User: The target is a heavy-metal-associated domain-containing protein from Lysobacter.

Target sequence: MEFTIPVFRPDPDLDRIGEVLRSVDPAAVVDLHDGRLRVAGAFDLPSLVAALGAAGHEVALDQVSQLPSVCCGSCSG

Starting nanobody, numbered sequentially along the chain: QLQLVESGGGLVQAGGSMRLSCAASRNIKHMEVGWHRQAPGKQRELVAKIFYRLTEYADSVKGRFTISRDNTKNTVYLQMNSLKVEDTAVYYCAALDFATHEQYWGQGTQVTVSS

Here is the predicted structure of the unmutated complex.
Amino acid sequence: MEFTIPVFRPDPDLDRIGEVLRSVDPAAVVDLHDGRLRVAGAFDLPSLVAALGAAGHEVALDQVSQLPSVCCGSCSG
Amino acid sequence: QLQLVESGGGLVQAGGSMRLSCAASRNIKHMEVGWHRQAPGKQRELVAKIFYRLTEYADSVKGRFTISRDNTKNTVYLQMNSLKVEDTAVYYCAALDFATHEQYWGQGTQVTVSS
């Protein structure tokens, strides 16, 4: 699953954010793209917001955008 | 509303072991949970905290104390080994919900280490 999170300060600590996210999902990845954080991993919304807050990037649940999964069992792989 | 109830405290000889439990009234899976302690006349201090696989310990307890959690029981544990007289304090469980910015505290449990 992929999520987009707003950045409200100029220098998010991607190393720390990644460390905390991987404590929840060891395969999680994060980067900064077009002024927003992109997170990929196996999160539900409460766990993602909690991990971001634990890493010092506090956001509200309604500020996180989850990209819809359109794969429905016929995905190439 | 979240209720936290500590248990497992009591009297123990120096060098002994004790396990504290913090039972939550609802799911705490996404919260950071920690143990704090306050000795008489001193400020409350963080002892250990856990968030998913991340743990952090005060320097004074590293190697002696272990924090763990069982999300199926909504319970967090503090295993205390090699106890010292200076570990004597009231131990409090605290949970922090980063999504709501709410912090909850238990009532505390007394741990007394005698020499």
């Amino acid at each position: 699953m992929e999520f987009t999170i707003p950045v409200f300060r100029p220098d998010p600590d991607l190393d720390r954010i990644g460390e905390v996210l991987r404590s929840v999902d060891p395969a999680a990845v994060v980067d900064l793209h077009d002024g927003r954080l992109r997170v990929a991993g196996a999160f539900d919304l409460p766990s993602l917001v909690a991990a971001l807050g634990a890493a010092g990037h506090e956001v509200a649940l309604d500020q996180v955008s989850q990209l819809p999964s359109v794969c429905c069992g016929s995905c190439s792989g | 509303q979240l209720q936290l109830v500590e248990s497992g405290g009591g009297l123990v000889q120096a060098g002994g072991s004790m396990r504290l439990s913090c039972a939550a009234s609802r799911n705490i899976k996404h919260m950071e949970v920690g143990w704090h302690r306050q000795a008489p006349g001193k400020q409350r201090e963080l002892v250990a905290k856990i968030f998913y696989r991340l743990t952090e310990y005060a320097d004074s307890v590293k190697g002696r104390f272990t924090i763990s959690r069982d999300n199926t029981k909504n319970t967090v544990y503090l295993q205390m080994n090699s106890l010292k007289v200076e570990d004597t304090a009231v131990y409090y469980c605290a949970a922090l919900d980063f999504a709501t910015h709410e912090q909850y505290w238990g009532q505390g449990t007394q741990v007394t280490v005698s020499s």

Reply: All structures and binding outcomes here are predicted by a model, and none is measured in an assay.

User: What does Y52N do in the binder's CDR2?

Reply: Predicted affinity is lower, so the starting design remains the parent. Y52 rests against the target's helical residues S23 and V24. Asparagine may be too small and polar to cover them, but the variant cannot be placed reliably, so its contacts are unknown.

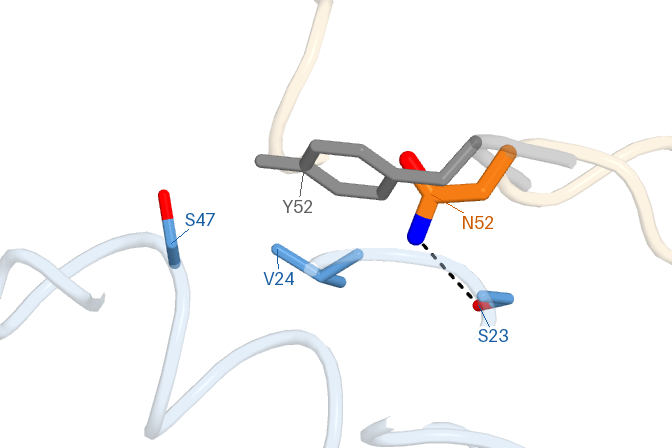
Y52N is shown with the old side chain in gray, the new one in orange, and target S23, V24 and S47 in blue. The close-ups each come from a single predicted structure, whose polar contacts are dashed; the text goes by what most predictions agree on, which may be fewer bonds.

User: What about A99V in CDR3?

Reply: This variant has higher predicted affinity and becomes the parent. Alanine only grazes target V49, whereas valine nestles against both V49 and L61. Its two extra methyl groups probably fill space over this hydrophobic patch.

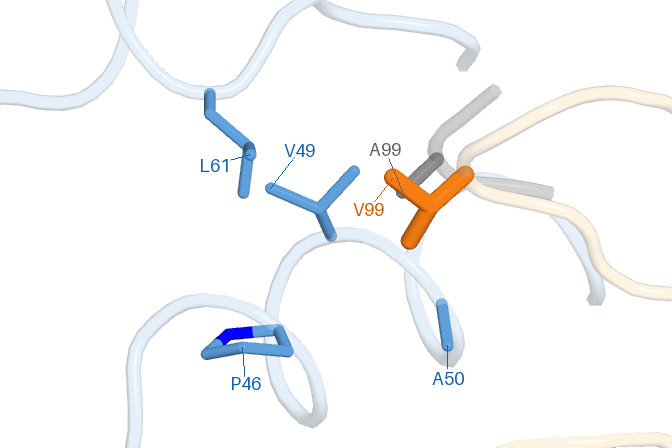
A99V is shown with target P46, V49, A50 and L61.

User: And F51Y in CDR2?

Reply: Predicted affinity is much lower, and F51 stays. Its ring sits among target V20, V24, A50, A51 and A54, all nonpolar. The tyrosine variant has no dependable binding geometry, plausibly because burying a hydroxyl there without a partner is costly.

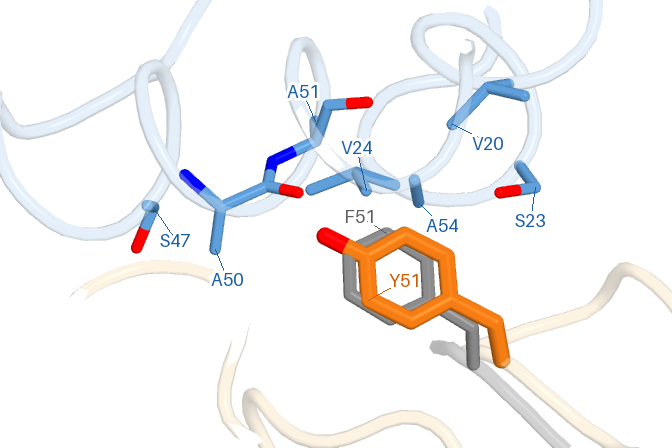
F51Y is shown with target residues including V20, V24, A50, A51 and A54.

User: How does Y52P fare?

Reply: Much lower predicted affinity leaves the parent in place. The ring lying against target S23 and V24 is gone, and the binder's placement becomes uncertain. Proline also restricts the backbone and may distort CDR2, which could explain a larger loss than with asparagine.

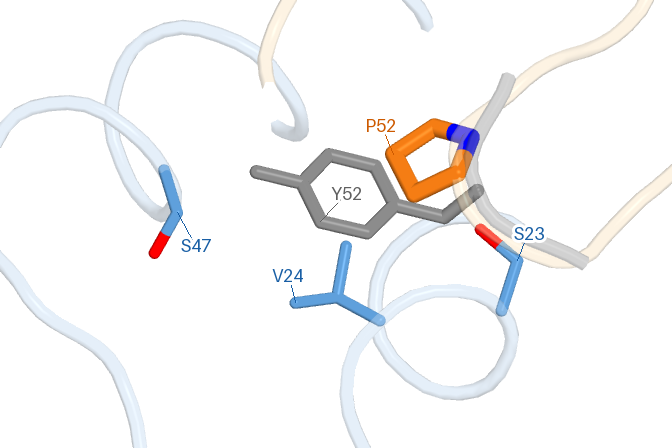
Y52P is laid onto the parent's pose, with target S23, V24 and S47.

User: What happens next door, with R53Y?

Reply: The edit lowers predicted affinity and is dropped. R53 hydrogen-bonds to the target backbone at S23 and V24 and touches S23 and P26. Tyrosine instead bonds to the backbone of target R22 and lies against R22 and S23. The rigid ring may simply fit this helix end less well.

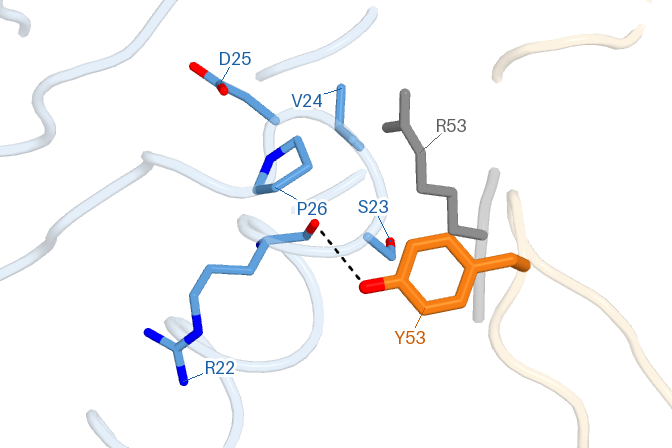
R53Y is shown with target R22 through P26.

User: What comes of H30L+Y52L+F98Y, one edit in each CDR?

Reply: Predicted affinity is far lower, and none is kept. In the parent, H30 brushes target A50, Y52 covers target S23 and V24, and F98 lies over target A50, G53 and A54. The variant's contacts cannot be read with confidence. Losing Y52 is a plausible cause given the earlier variants, but no edit is isolated.

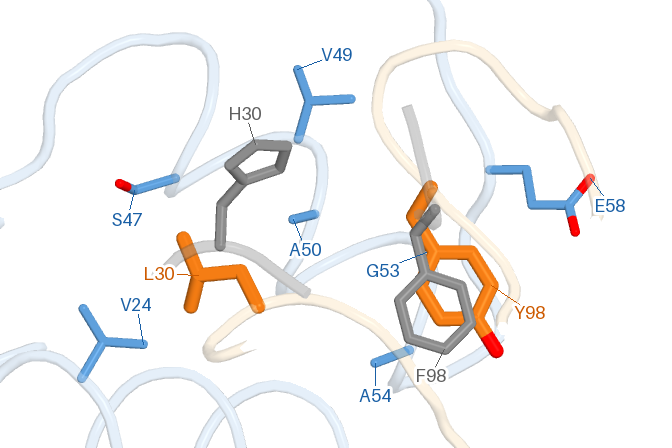
F98Y and H30L are shown with target residues including S47, A50, G53 and A54.

User: And F98Y+H101R, both in CDR3?

Reply: Together they give higher predicted affinity, making a new parent. Y98 keeps the ring's contacts with target A50, G53 and A54, small residues that let an aromatic group approach the helix closely. H101 hardly reaches target E58, while the longer, positive arginine forms a salt bridge with it. That bridge is a likely contributor, though the two edits share the result.

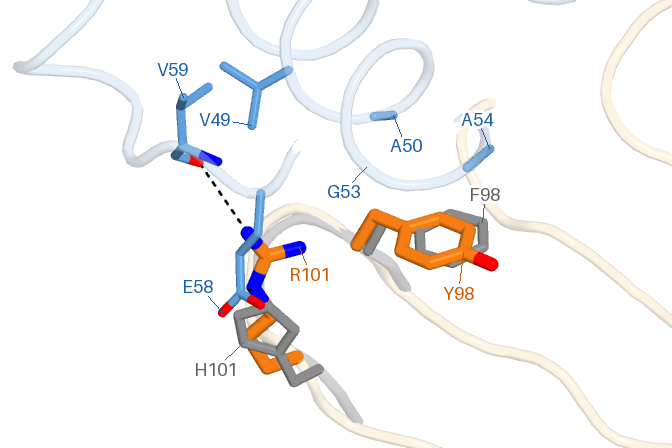
F98Y+H101R is shown with target residues including A50, G53, A54 and E58.

User: What does H30N do in CDR1?

Reply: Predicted affinity is higher, and N30 is carried forward. Histidine's faint contact with target A50 gives way to firmer contact with target S47, a small polar residue that may suit asparagine. The binder's Y98 also trades target A50 for E58, so some of the gain may come from the interface resettling.

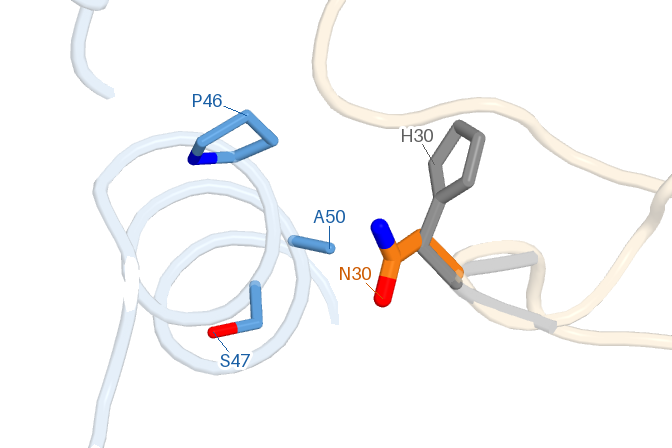
H30N is shown with target P46, S47 and A50.

User: How about L54I+R101K?

Reply: Predicted affinity is about the same, so the parent stands. In CDR2, I54 keeps leucine's contacts with target E19 and V20 and adds S23. K101 forms a salt bridge with target E58, which R101 only skims in this parent. The binder's K49 also no longer sits close to the similarly positive target R16. These changes look helpful, so the contacts do not explain the flat result.

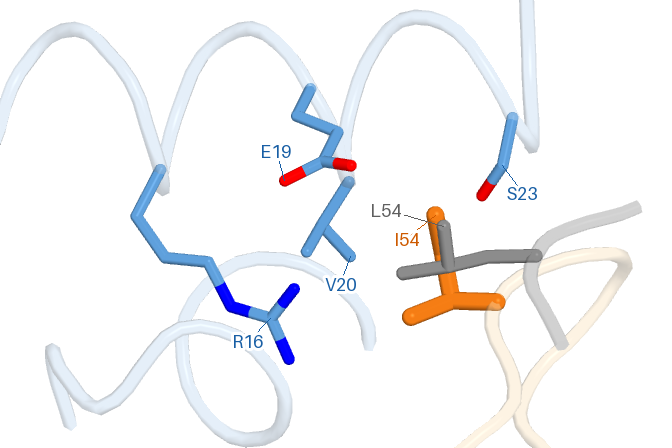
L54I is shown with target R16, E19, V20 and S23.

User: What is the outcome of N30L+Y52V+E56V?

Reply: The variant is far lower in predicted affinity and is discarded. L30 still meets target S47, but V52 holds only target S23, losing V24. In CDR2, E56V replaces a salt bridge to target R16 with a glancing contact, and the binder's Y98 loses target E58 too. The missing ring and charge pair could both matter.

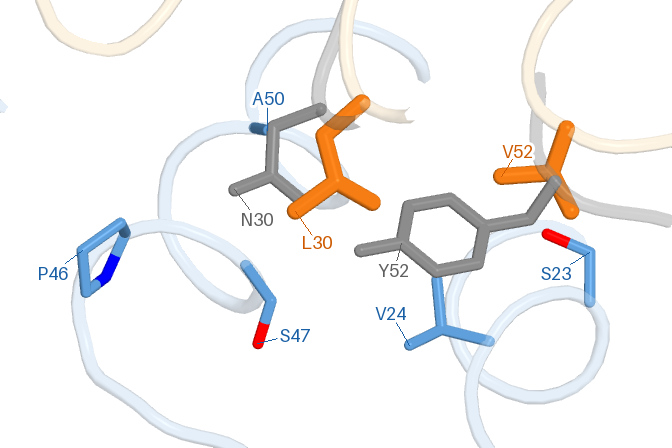
N30L and Y52V are shown with target S23, V24, P46, S47 and A50.

User: And N30Y+E56W+Y98Q?

Reply: Predicted affinity is lower, leaving the parent unchanged. Y30 keeps target S47, adds P46 and hydrogen-bonds to D44. Q98 touches target A50, G53 and A54, where Y98 touches G53, A54 and E58. W56 gives up the bridge to target R16 and finds no lasting partner. That loss, or losing the ring at binder position 98, may outweigh the added CDR1 contacts.

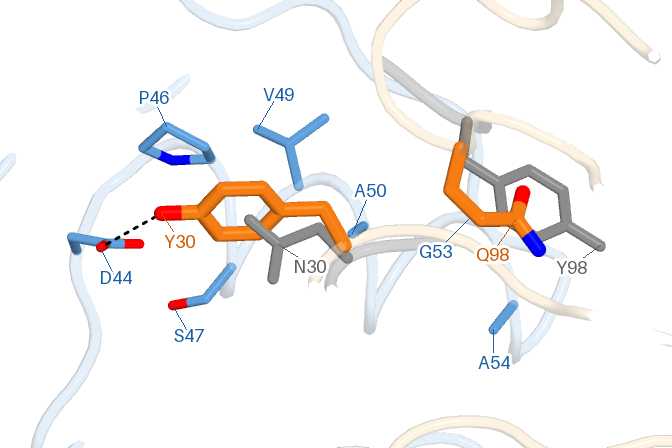
Y98Q and N30Y are shown with target residues including D44, P46, S47, G53 and A54.

User: What about L54V+E56D+L96R?

Reply: Higher predicted affinity makes this variant the parent. Though shorter, V54 still contacts target E19 and V20, and D56 preserves the bridge to target R16. In CDR3, L96 has no stable contact, whereas R96 forms a salt bridge with target E58. The binder's E32 also gains contact with target A54. The new charge pair is an appealing explanation, but its effect is not separated from the others.

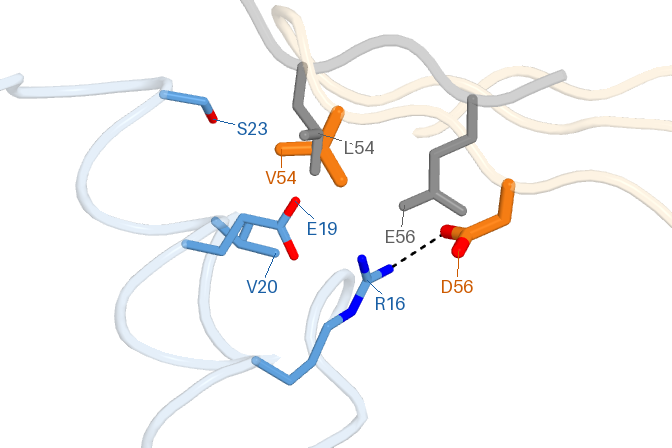
L54V and E56D are shown with target R16, E19, V20 and S23.

User: How does N30F+F51L+V54Q compare?

Reply: It comes out much lower in predicted affinity and is set aside. In the parent, N30 meets target S47, F51 fills the nonpolar patch between the target's helices, and V54 touches target E19 and V20. No trustworthy arrangement emerges for the variant. The F51Y result makes F51L a suspect, although either other edit could contribute.

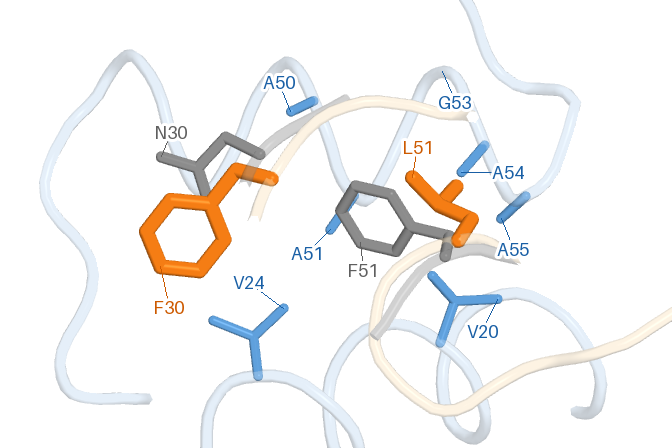
F51L and N30F are laid onto the parent's pose, with target residues including V20, V24, A50, A51 and A54.

User: What does R53A do?

Reply: Predicted affinity is essentially unchanged, and the parent keeps R53. Here arginine hydrogen-bonds to the backbone of target R22 and leans on S23, while alanine just brushes S23. Those contacts apparently add little, suggesting that R53Y suffers more from adding a ring than from removing arginine, although the parents differ.

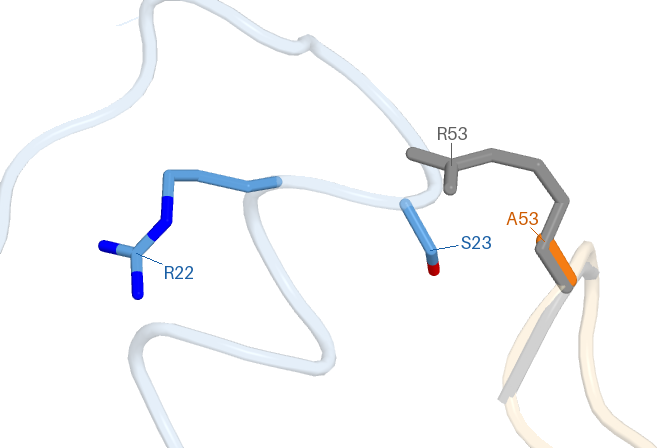
R53A is shown with target R22 and S23.

User: And E32A+D56S?

Reply: Predicted affinity is much lower, so both acidic residues stay. In CDR1, A32 loses glutamate's contact with target A54, and in CDR2, S56 loses the salt bridge to target R16. The binder's K49 no longer crowds that arginine, but any relief seems insufficient. Each variant lacking an acid at position 56 has fared worse, which points to the bridge, though always with other edits present.

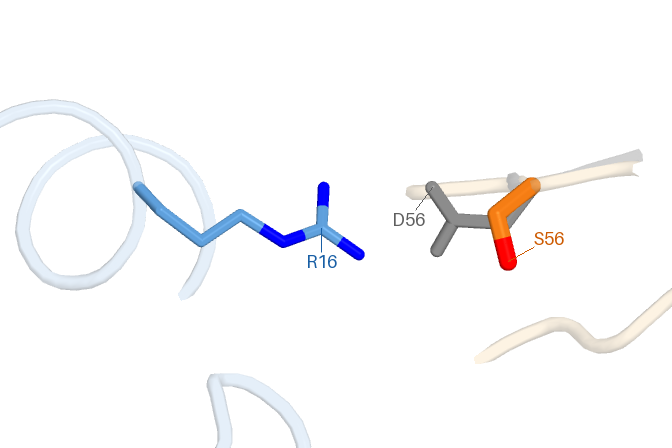
D56S is shown with target R16.

User: What happens with E102R in CDR3?

Reply: There is no appreciable change in predicted affinity, and the edit is not kept. Neither side chain engages the target consistently, which probably explains why reversing the charge matters so little.

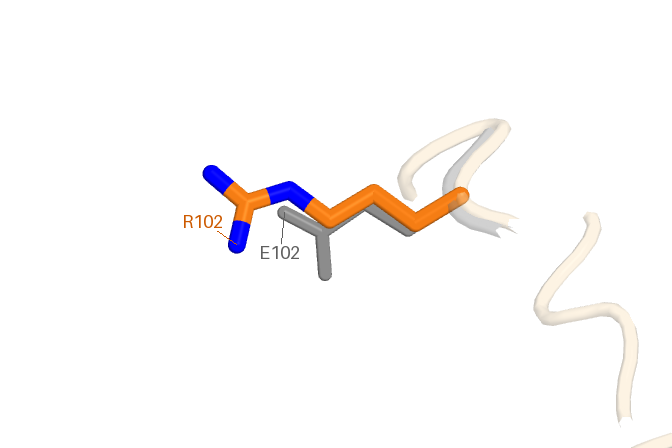
E102R is shown with no target residue near enough to draw.

User: Which design is best overall, and what does this target want from a binder?

Reply: The best carries H30N+L54V+E56D+L96R+F98Y+A99V+H101R. Its predicted affinity is much higher than the starting design's, and its interface is modelled with confidence.

Final sequence: QLQLVESGGGLVQAGGSMRLSCAASRNIKNMEVGWHRQAPGKQRELVAKIFYRVTDYADSVKGRFTISRDNTKNTVYLQMNSLKVEDTAVYYCAARDYVTREQYWGQGTQVTVSS

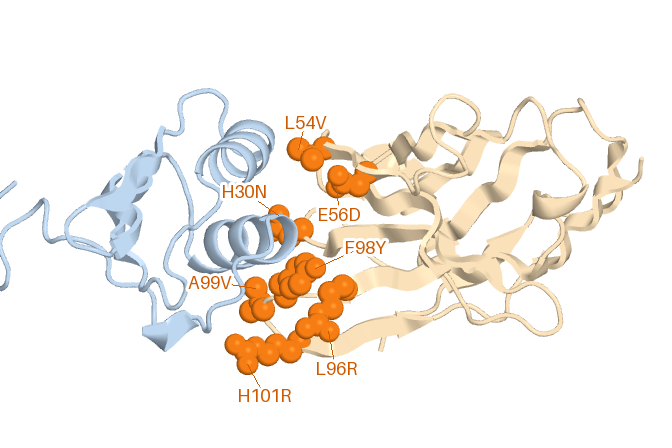
The whole final complex shows the target in pale blue and the binder in pale orange, with side chains that differ from the start as orange spheres.

The predictions favor a hydrophobic center: phenylalanine at binder position 51 against target V20, V24, A50, A51 and A54, and tyrosine at 52 over target S23 and V24. An aromatic ring at 98 covers target G53 and A54, valine at 99 meets target P46, V49 and L61, and an aliphatic residue at 54 suits target E19 and V20.

Around this center, they favor complementary charges: an acid at binder position 56 for target R16, and a positive CDR3 residue for target E58, a role R96 holds in the final design. Asparagine suits position 30 beside target S47, while 53 tolerates alanine and 102 either charge.

They disfavor tyrosine at binder positions 51 and 53, replacing Y52 and, on the evidence of combined edits, removing the acid at 56. Extra contacts alone do not guarantee higher predicted affinity.